Client: What chemical problem does this site pose? The target is a cupredoxin domain-containing protein from Alicyclobacillus, and the binder is a nanobody.

Target: MHRKPPFLKIAQVFIPPLISLMLWGCMSMVSLRMDSGHVASLQIPPVWAQTNVRIVLRDGGIQPVQIETAAGEAVHLTVVNEGLQVHNLVIPDFYVFLPNLSAGEQTTASFTPSRAGRFPYYSDKAVNGRRQPEPGMQGTLIVR

Starting binder: EVQLVESGGGLVQAGGSLRLSCVASGIGARLDVMAWYRQPPGNERDWVATIYGEHTNYADSVKGRFTVSRDNAKNTLYLQMNSLEPEDTATYYCWDYLYDIWGQGTLVTVSS

Consultant: The binder has to cover the target's hydrophobic Val90, Tyr95, Phe97 and Pro99 while accommodating its charged Asp124, Arg130 and Arg131. All structures and binding outcomes here are computed, not measured. Numbering is sequential along each chain, without an antibody scheme.

Client: Take Val33Met + Tyr97Gly + Ile101Val. Binder Val33 rests on target Phe97, and Ile101 has no steady partner. Binder Tyr97 contacts target Val90 and Phe97 and hydrogen-bonds to Asp124 and, through its backbone, Arg131. Is the effect on affinity positive, negative or null?

Consultant: Strongly negative, by prediction, with no reliable pose. Losing the well-connected tyrosine is the likeliest cause, though three residues change.

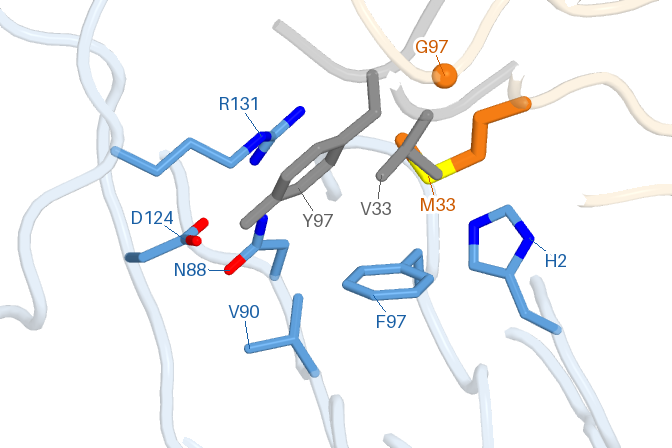
Tyr97Gly and Val33Met near target Phe97, Asp124 and Arg131, with old side chains gray, new ones orange and target residues blue. The close-ups each come from a single predicted structure, whose polar contacts are dashed; the discussion ignores those that don't recur across predictions.

Client: Binder Tyr52 lies against target Tyr95 and Phe97. With Tyr52Met + Tyr97Leu, would the binder hold more firmly?

Consultant: No, far less firmly in the model, which finds no convincing pose. Both rings go, and leucine cannot offer a hydroxyl to target Asp124.

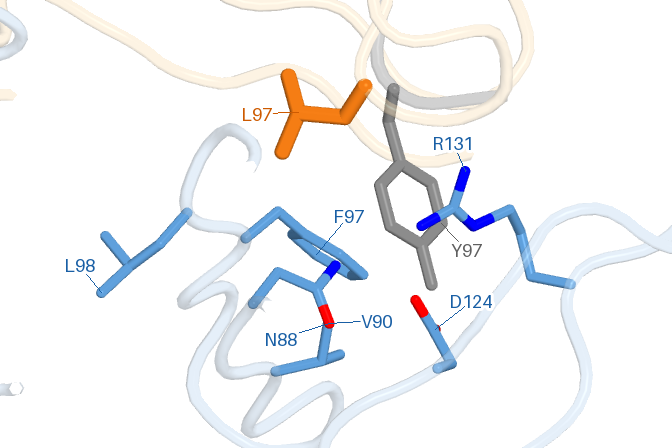
Tyr97Leu near target Val90, Phe97 and Asp124.

Client: Binder Trp95 spans target Phe97, Leu98 and Pro99. Does binding get worse or better with Trp95Ile?

Consultant: Much worse, the prediction says, and the pose becomes uncertain. Isoleucine probably cannot cover that stretch as the broad indole does.

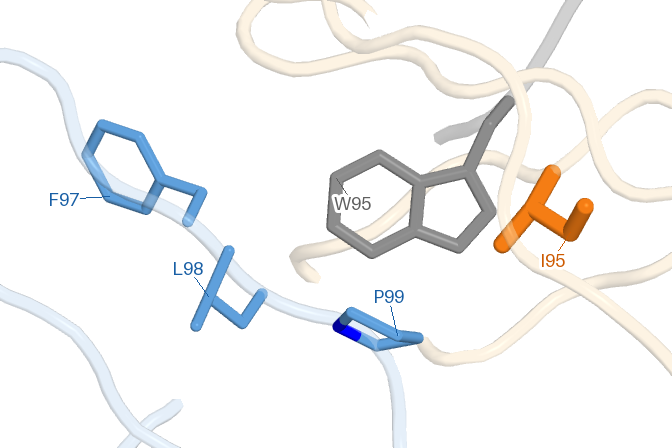
Trp95Ile beside target Phe97, Leu98 and Pro99.

Client: Binder Asn57 only grazes target Tyr95. Is Asn57Trp worse at binding than the best design so far?

Consultant: No, it is predicted to be better, and it carries forward. The pose shifts and binder Arg45 leaves target Phe7, but the indole settles on target Tyr95, plausibly burying more aromatic surface.

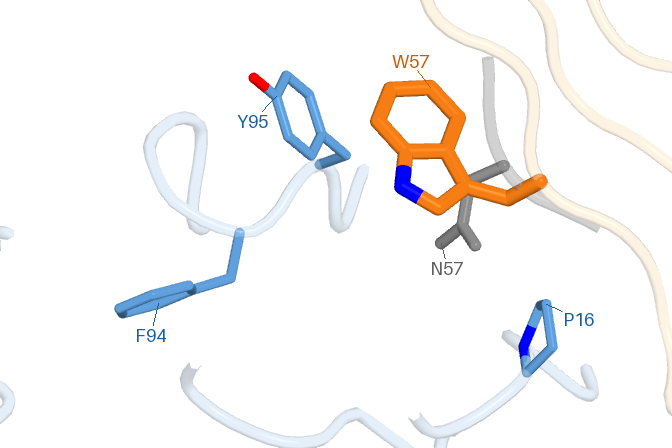
Asn57Trp near target Phe94 and Tyr95.

Client: Binder His55 touches target Tyr95, and binder Asp100 hydrogen-bonds to target Asn100. Does His55Phe + Tyr97Glu + Asp100Ala favor or disfavor binding?

Consultant: It disfavors predicted binding. The binder docks differently, with Glu97 at target Gly136 and Gln138, Phe55 unpartnered and Ala100 making only glancing contacts. Target Asp124 may repel a glutamate in the original site.

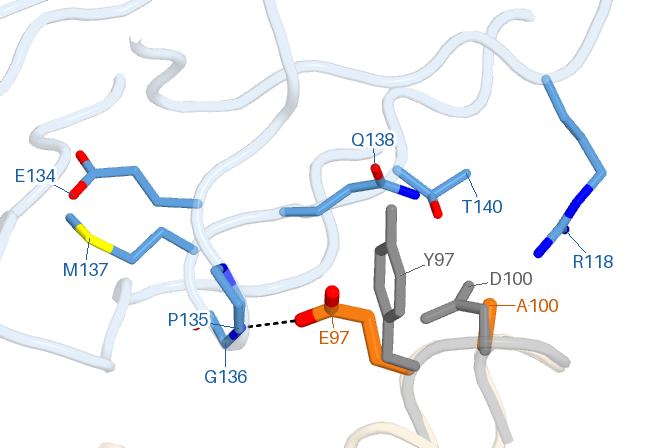
Tyr97Glu and Asp100Ala near target Arg118, Gly136 and Gln138.

Client: What effect does Val33Ile have on affinity, given the valine's contact with target Phe97?

Consultant: Essentially null in the model, so valine stays. Isoleucine meets the same ring in a shifted pose; one extra carbon seems tolerable.

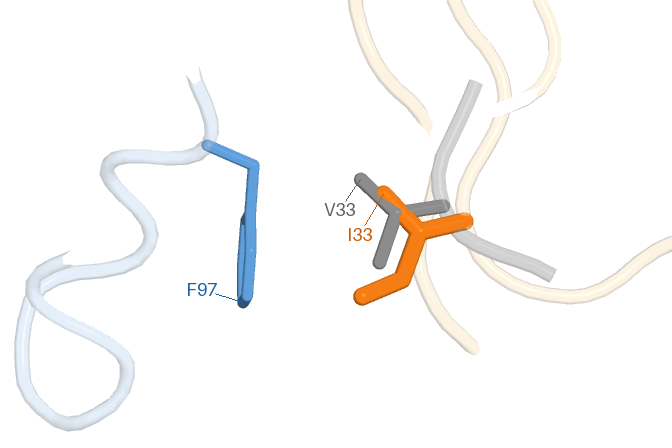
Val33Ile beside target Phe97.

Client: Binder Leu98 lies along target Gly129, Arg130 and Arg131, with a backbone hydrogen bond to the last. Would Tyr97Ala + Leu98Ile hold more firmly?

Consultant: No, a far weaker hold is expected, and no dependable pose emerges. Alanine probably leaves the tyrosine's site unfilled, though isoleucine may contribute.

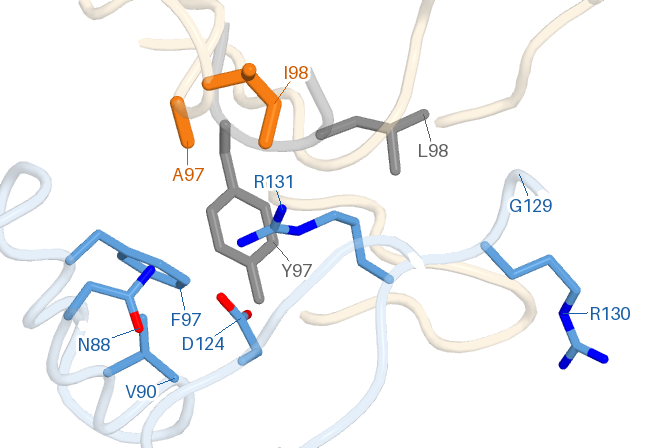
Tyr97Ala and Leu98Ile near target Phe97, Asp124 and Arg131.

Client: Binder Tyr58 has no steady target contact. Is binding worse or better with Tyr58Ile?

Consultant: Worse, by prediction. Isoleucine finds no partner either, but the pose shifts and binder His55 leaves target Tyr95. The effect is presumably indirect.

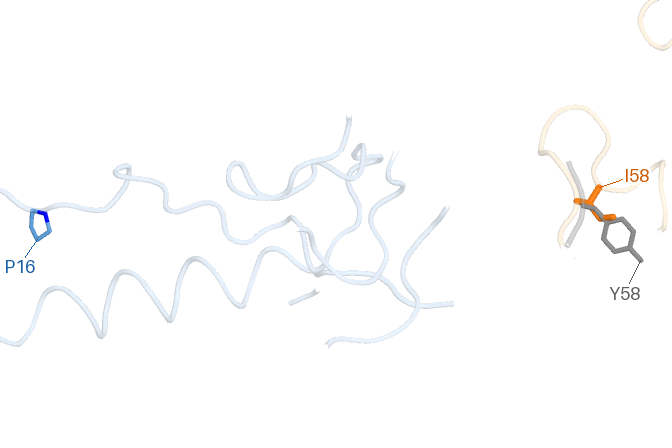
Tyr58Ile with target Pro16.

Client: Is Tyr58Gly + Leu98Asn, replacing that tyrosine and the leucine beside the target's arginines, worse than the best design so far?

Consultant: No, it is modelled as better, and both edits are kept. Binder Asn98 touches only target Gly129, which binder Tyr99 now reaches too, while Gly58 touches nothing and binder Trp95 slips off target Phe97. A small polar residue may suit this loop, but the contacts do not clearly explain the gain.

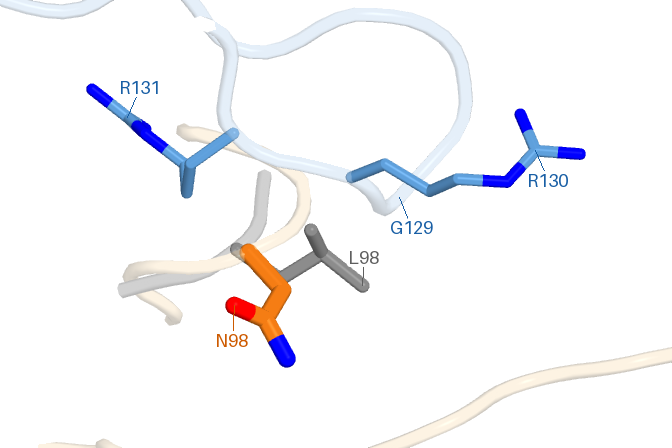
Leu98Asn near target Gly129, Arg130 and Arg131.

Client: Comment on Asn98Glu, at that contact with target Gly129.

Consultant: It strongly disfavors computed binding. The pose shifts, and glutamate hydrogen-bonds with target Arg131 but forms no salt bridge. Removing water from an unpaired charge may cost more than those bonds return.

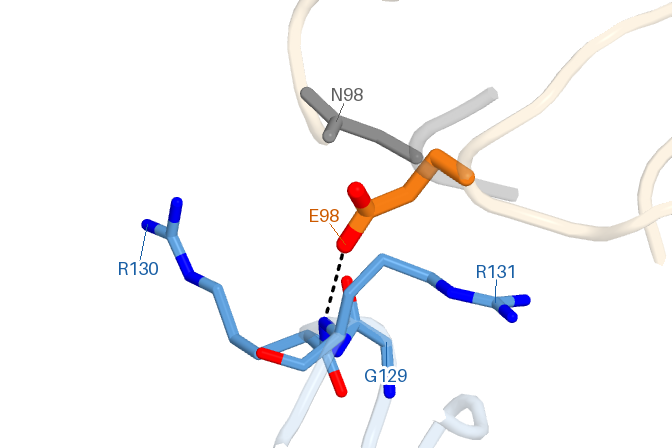
Asn98Glu near target Gly129, Arg130 and Arg131.

Client: Val33Leu + Tyr97Trp changes two residues that touch target Phe97. Positive, negative or null?

Consultant: Strongly negative, as predicted affinity goes. Both still touch that ring, but binder Trp97 lacks the hydrogen bond to target Asp124, and binder Asn98 leaves target Gly129. An aromatic ring alone may be insufficient, although leucine could share the blame.

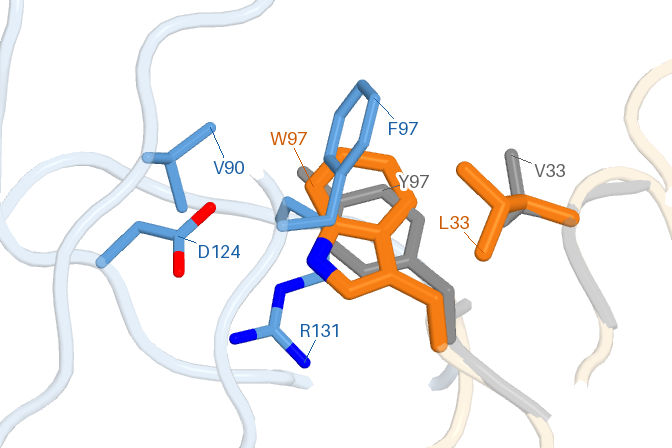
Tyr97Trp and Val33Leu near target Val90, Phe97 and Asp124.

Client: Binder Thr50 brushes target Gln12, Tyr52 covers target Tyr95 and Phe97, and Trp57 touches target Phe14 and Tyr95. Would Thr50Leu + Tyr52Lys + Trp57Asn hold more firmly?

Consultant: Yes, more firmly in the model, making it the best design so far. Binder Asn57 loses contact, but Leu50 reaches target Phe97, binder Trp95 returns to it, and Lys52 lies against both target rings. Closer enclosure of Phe97 may be the reason, and lysine can offer rings both hydrocarbon and a positive charge.

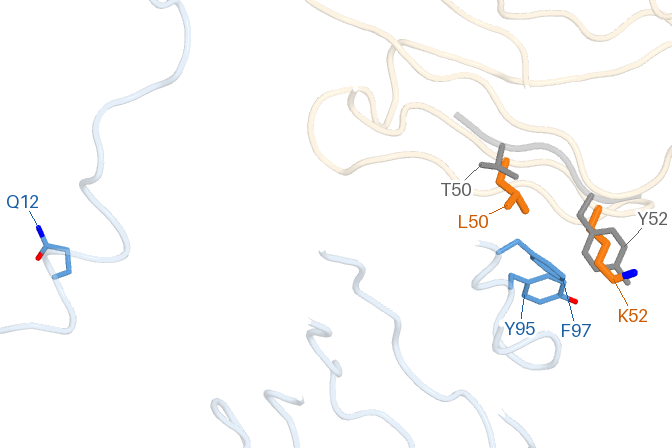
Tyr52Lys and Thr50Leu near target Gln12, Tyr95 and Phe97.

Client: Binder Lys52 and His55 both touch target Tyr95. Is Lys52Tyr + His55Asn worse or better?

Consultant: Worse, the model suggests. Binder Tyr52 retains both ring contacts, but Asn55 hardly reaches target Tyr95. Thinner cover there or the lost charge could be responsible.

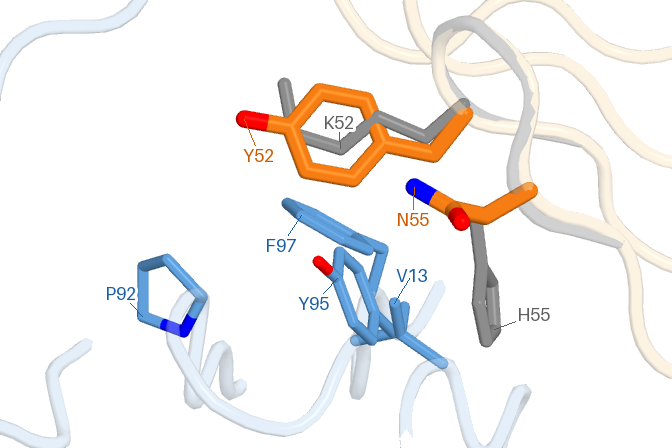
Lys52Tyr and His55Asn near target Tyr95 and Phe97.

Client: Is Val33Phe, again facing target Phe97, worse than the best design so far?

Consultant: Yes, far worse by prediction. The new ring touches target Phe97, but binder Leu50 and Trp95 both lose it, and Trp95 also leaves target Leu98. The bulk apparently crowds out its neighbors.

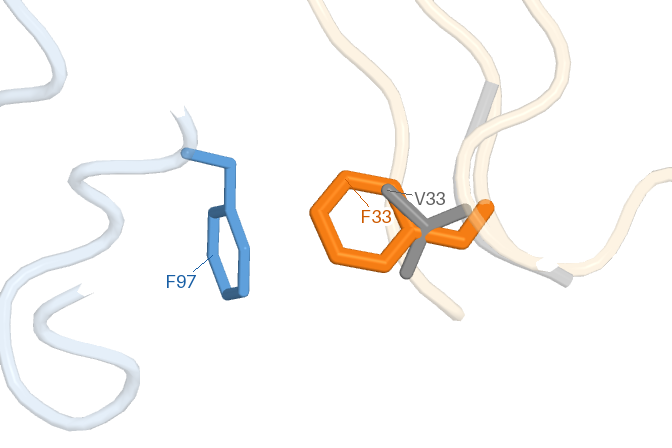
Val33Phe beside target Phe97.

Client: Binder Leu50 and Lys52 both contact target Phe97. Does Leu50Thr + Lys52Tyr favor binding?

Consultant: It is expected to disfavor it heavily. Binder Tyr52 keeps both ring contacts and His55 gains a hydrogen bond to target Tyr95, but Thr50 misses target Phe97 and binder Tyr99 leaves target Asn128. This supports leucine and lysine as a pair without separating their contributions.

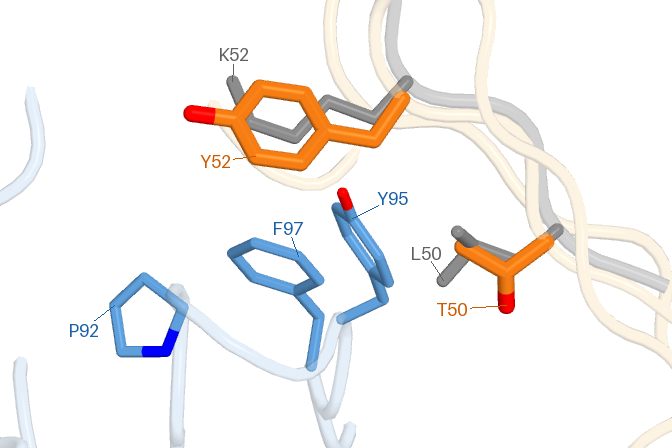
Lys52Tyr and Leu50Thr near target Tyr95 and Phe97.

Client: Binder Arg30 hydrogen-bonds to the backbone of target Asn128, close to the like-charged Arg130. Val33 and Asn98 touch target Phe97 and Gly129 respectively. What is the effect of Arg30Ser + Val33Leu + Asn98Phe?

Consultant: Negative for predicted affinity. Binder Ser30 loses contact, Leu33 stays on target Phe97, and Phe98 spreads over target Gly129 through Arg131. Meanwhile binder Trp95 leaves target Phe97 and Tyr97 packs less closely with target Asp124, so peripheral gains may come at the core's expense.

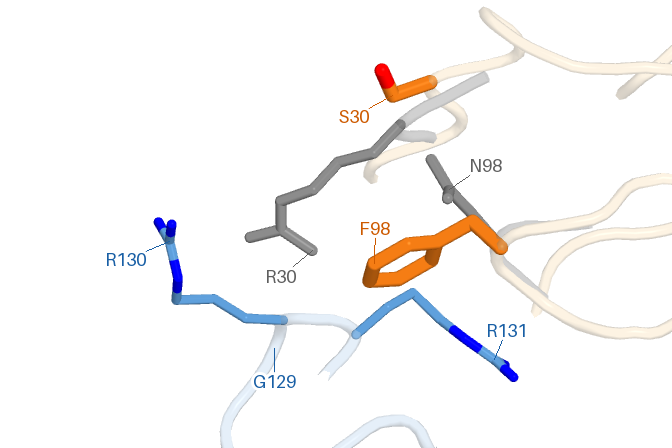
Asn98Phe and Arg30Ser near target Gly129, Arg130 and Arg131.

Client: Binder Trp95 covers target Phe97 through Pro99, and Asp100 bonds to target Asn100. Would Trp95Asp + Asp100Leu hold more firmly?

Consultant: No, far less firmly by prediction, with no trustworthy pose. A small charged group probably suits that hydrophobic stretch poorly, and leucine cannot make the side-chain hydrogen bond.

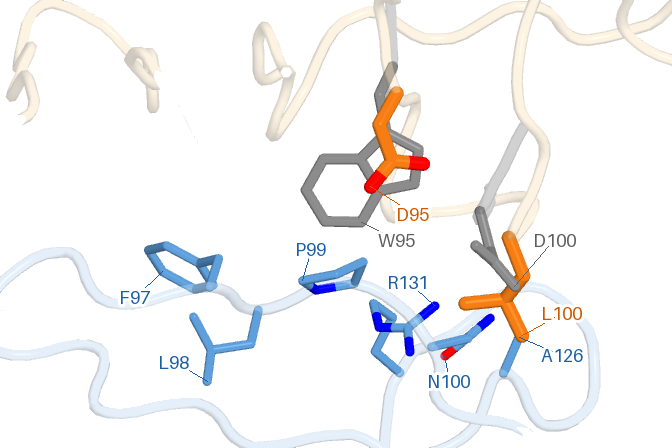
Trp95Asp and Asp100Leu near target Phe97, Pro99 and Asn100.

Client: Arg30Trp + Leu50Met + Tyr97Lys changes partners of target Asn128, Phe97 and Asp124. Worse or better?

Consultant: Much worse in the model. Binder Trp30 finds no partner, while Met50 touches target Tyr95 and Phe97. Binder Lys97 forms a salt bridge with target Asp124, but loses Val90 and sits near the positive Arg131. Repulsion and lost packing plausibly outweigh the bridge.

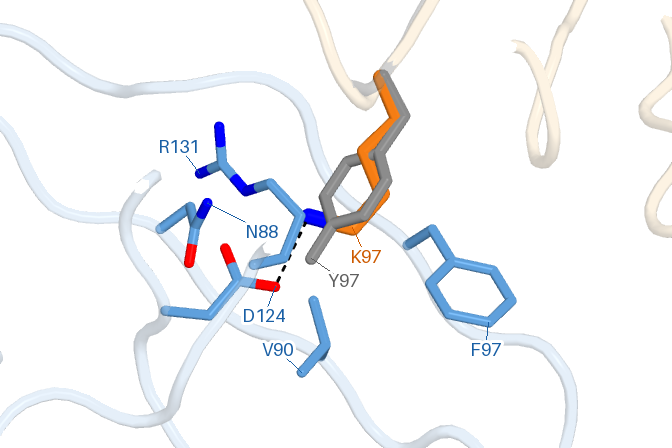
Tyr97Lys near target Val90, Asp124 and Arg131.

Client: Which candidate is best overall?

Consultant: The one carrying Thr50Leu + Tyr52Lys + Tyr58Gly + Leu98Asn, with position 57 back to asparagine. It is predicted to bind far better than the start, through a confidently modelled interface.

Final binder: EVQLVESGGGLVQAGGSLRLSCVASGIGARLDVMAWYRQPPGNERDWVALIKGEHTNGADSVKGRFTVSRDNAKNTLYLQMNSLEPEDTATYYCWDYNYDIWGQGTLVTVSS

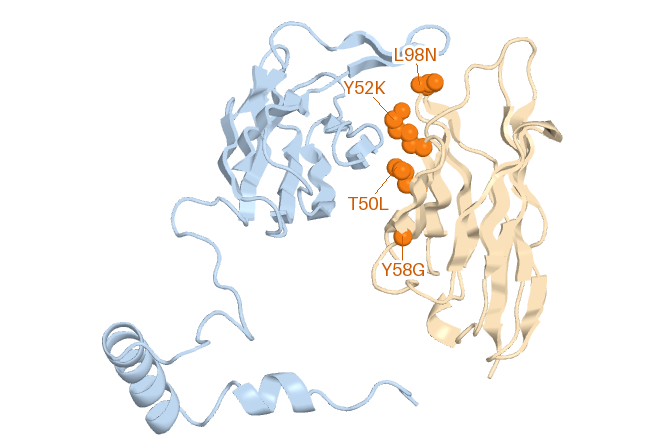
The final complex, with the target pale blue, the binder pale orange and side chains that differ from the start as orange spheres.

Client: So what does this target want?

Consultant: The predictions favor enclosing target Phe97 with binder Trp95, Tyr97, a compact valine or isoleucine at 33, and Leu50 together with Lys52. The tryptophan also covers target Leu98 and Pro99, helped at the proline by binder Tyr37 and Trp102. The tyrosine supplies both a ring and a hydrogen bond to target Asp124, and every candidate replacing it fares worse, though always alongside other edits.

Around that core, they favor binder His55 on target Tyr95, Asp100 on target Asn100, and Arg30, Asn98 and Tyr99 along the target's Asn128 and Gly129, with Asn98 supported in combination with Gly58. They argue against shrinking binder Trp95, putting phenylalanine at 33, or placing glutamate at 98 just because the target has arginines nearby.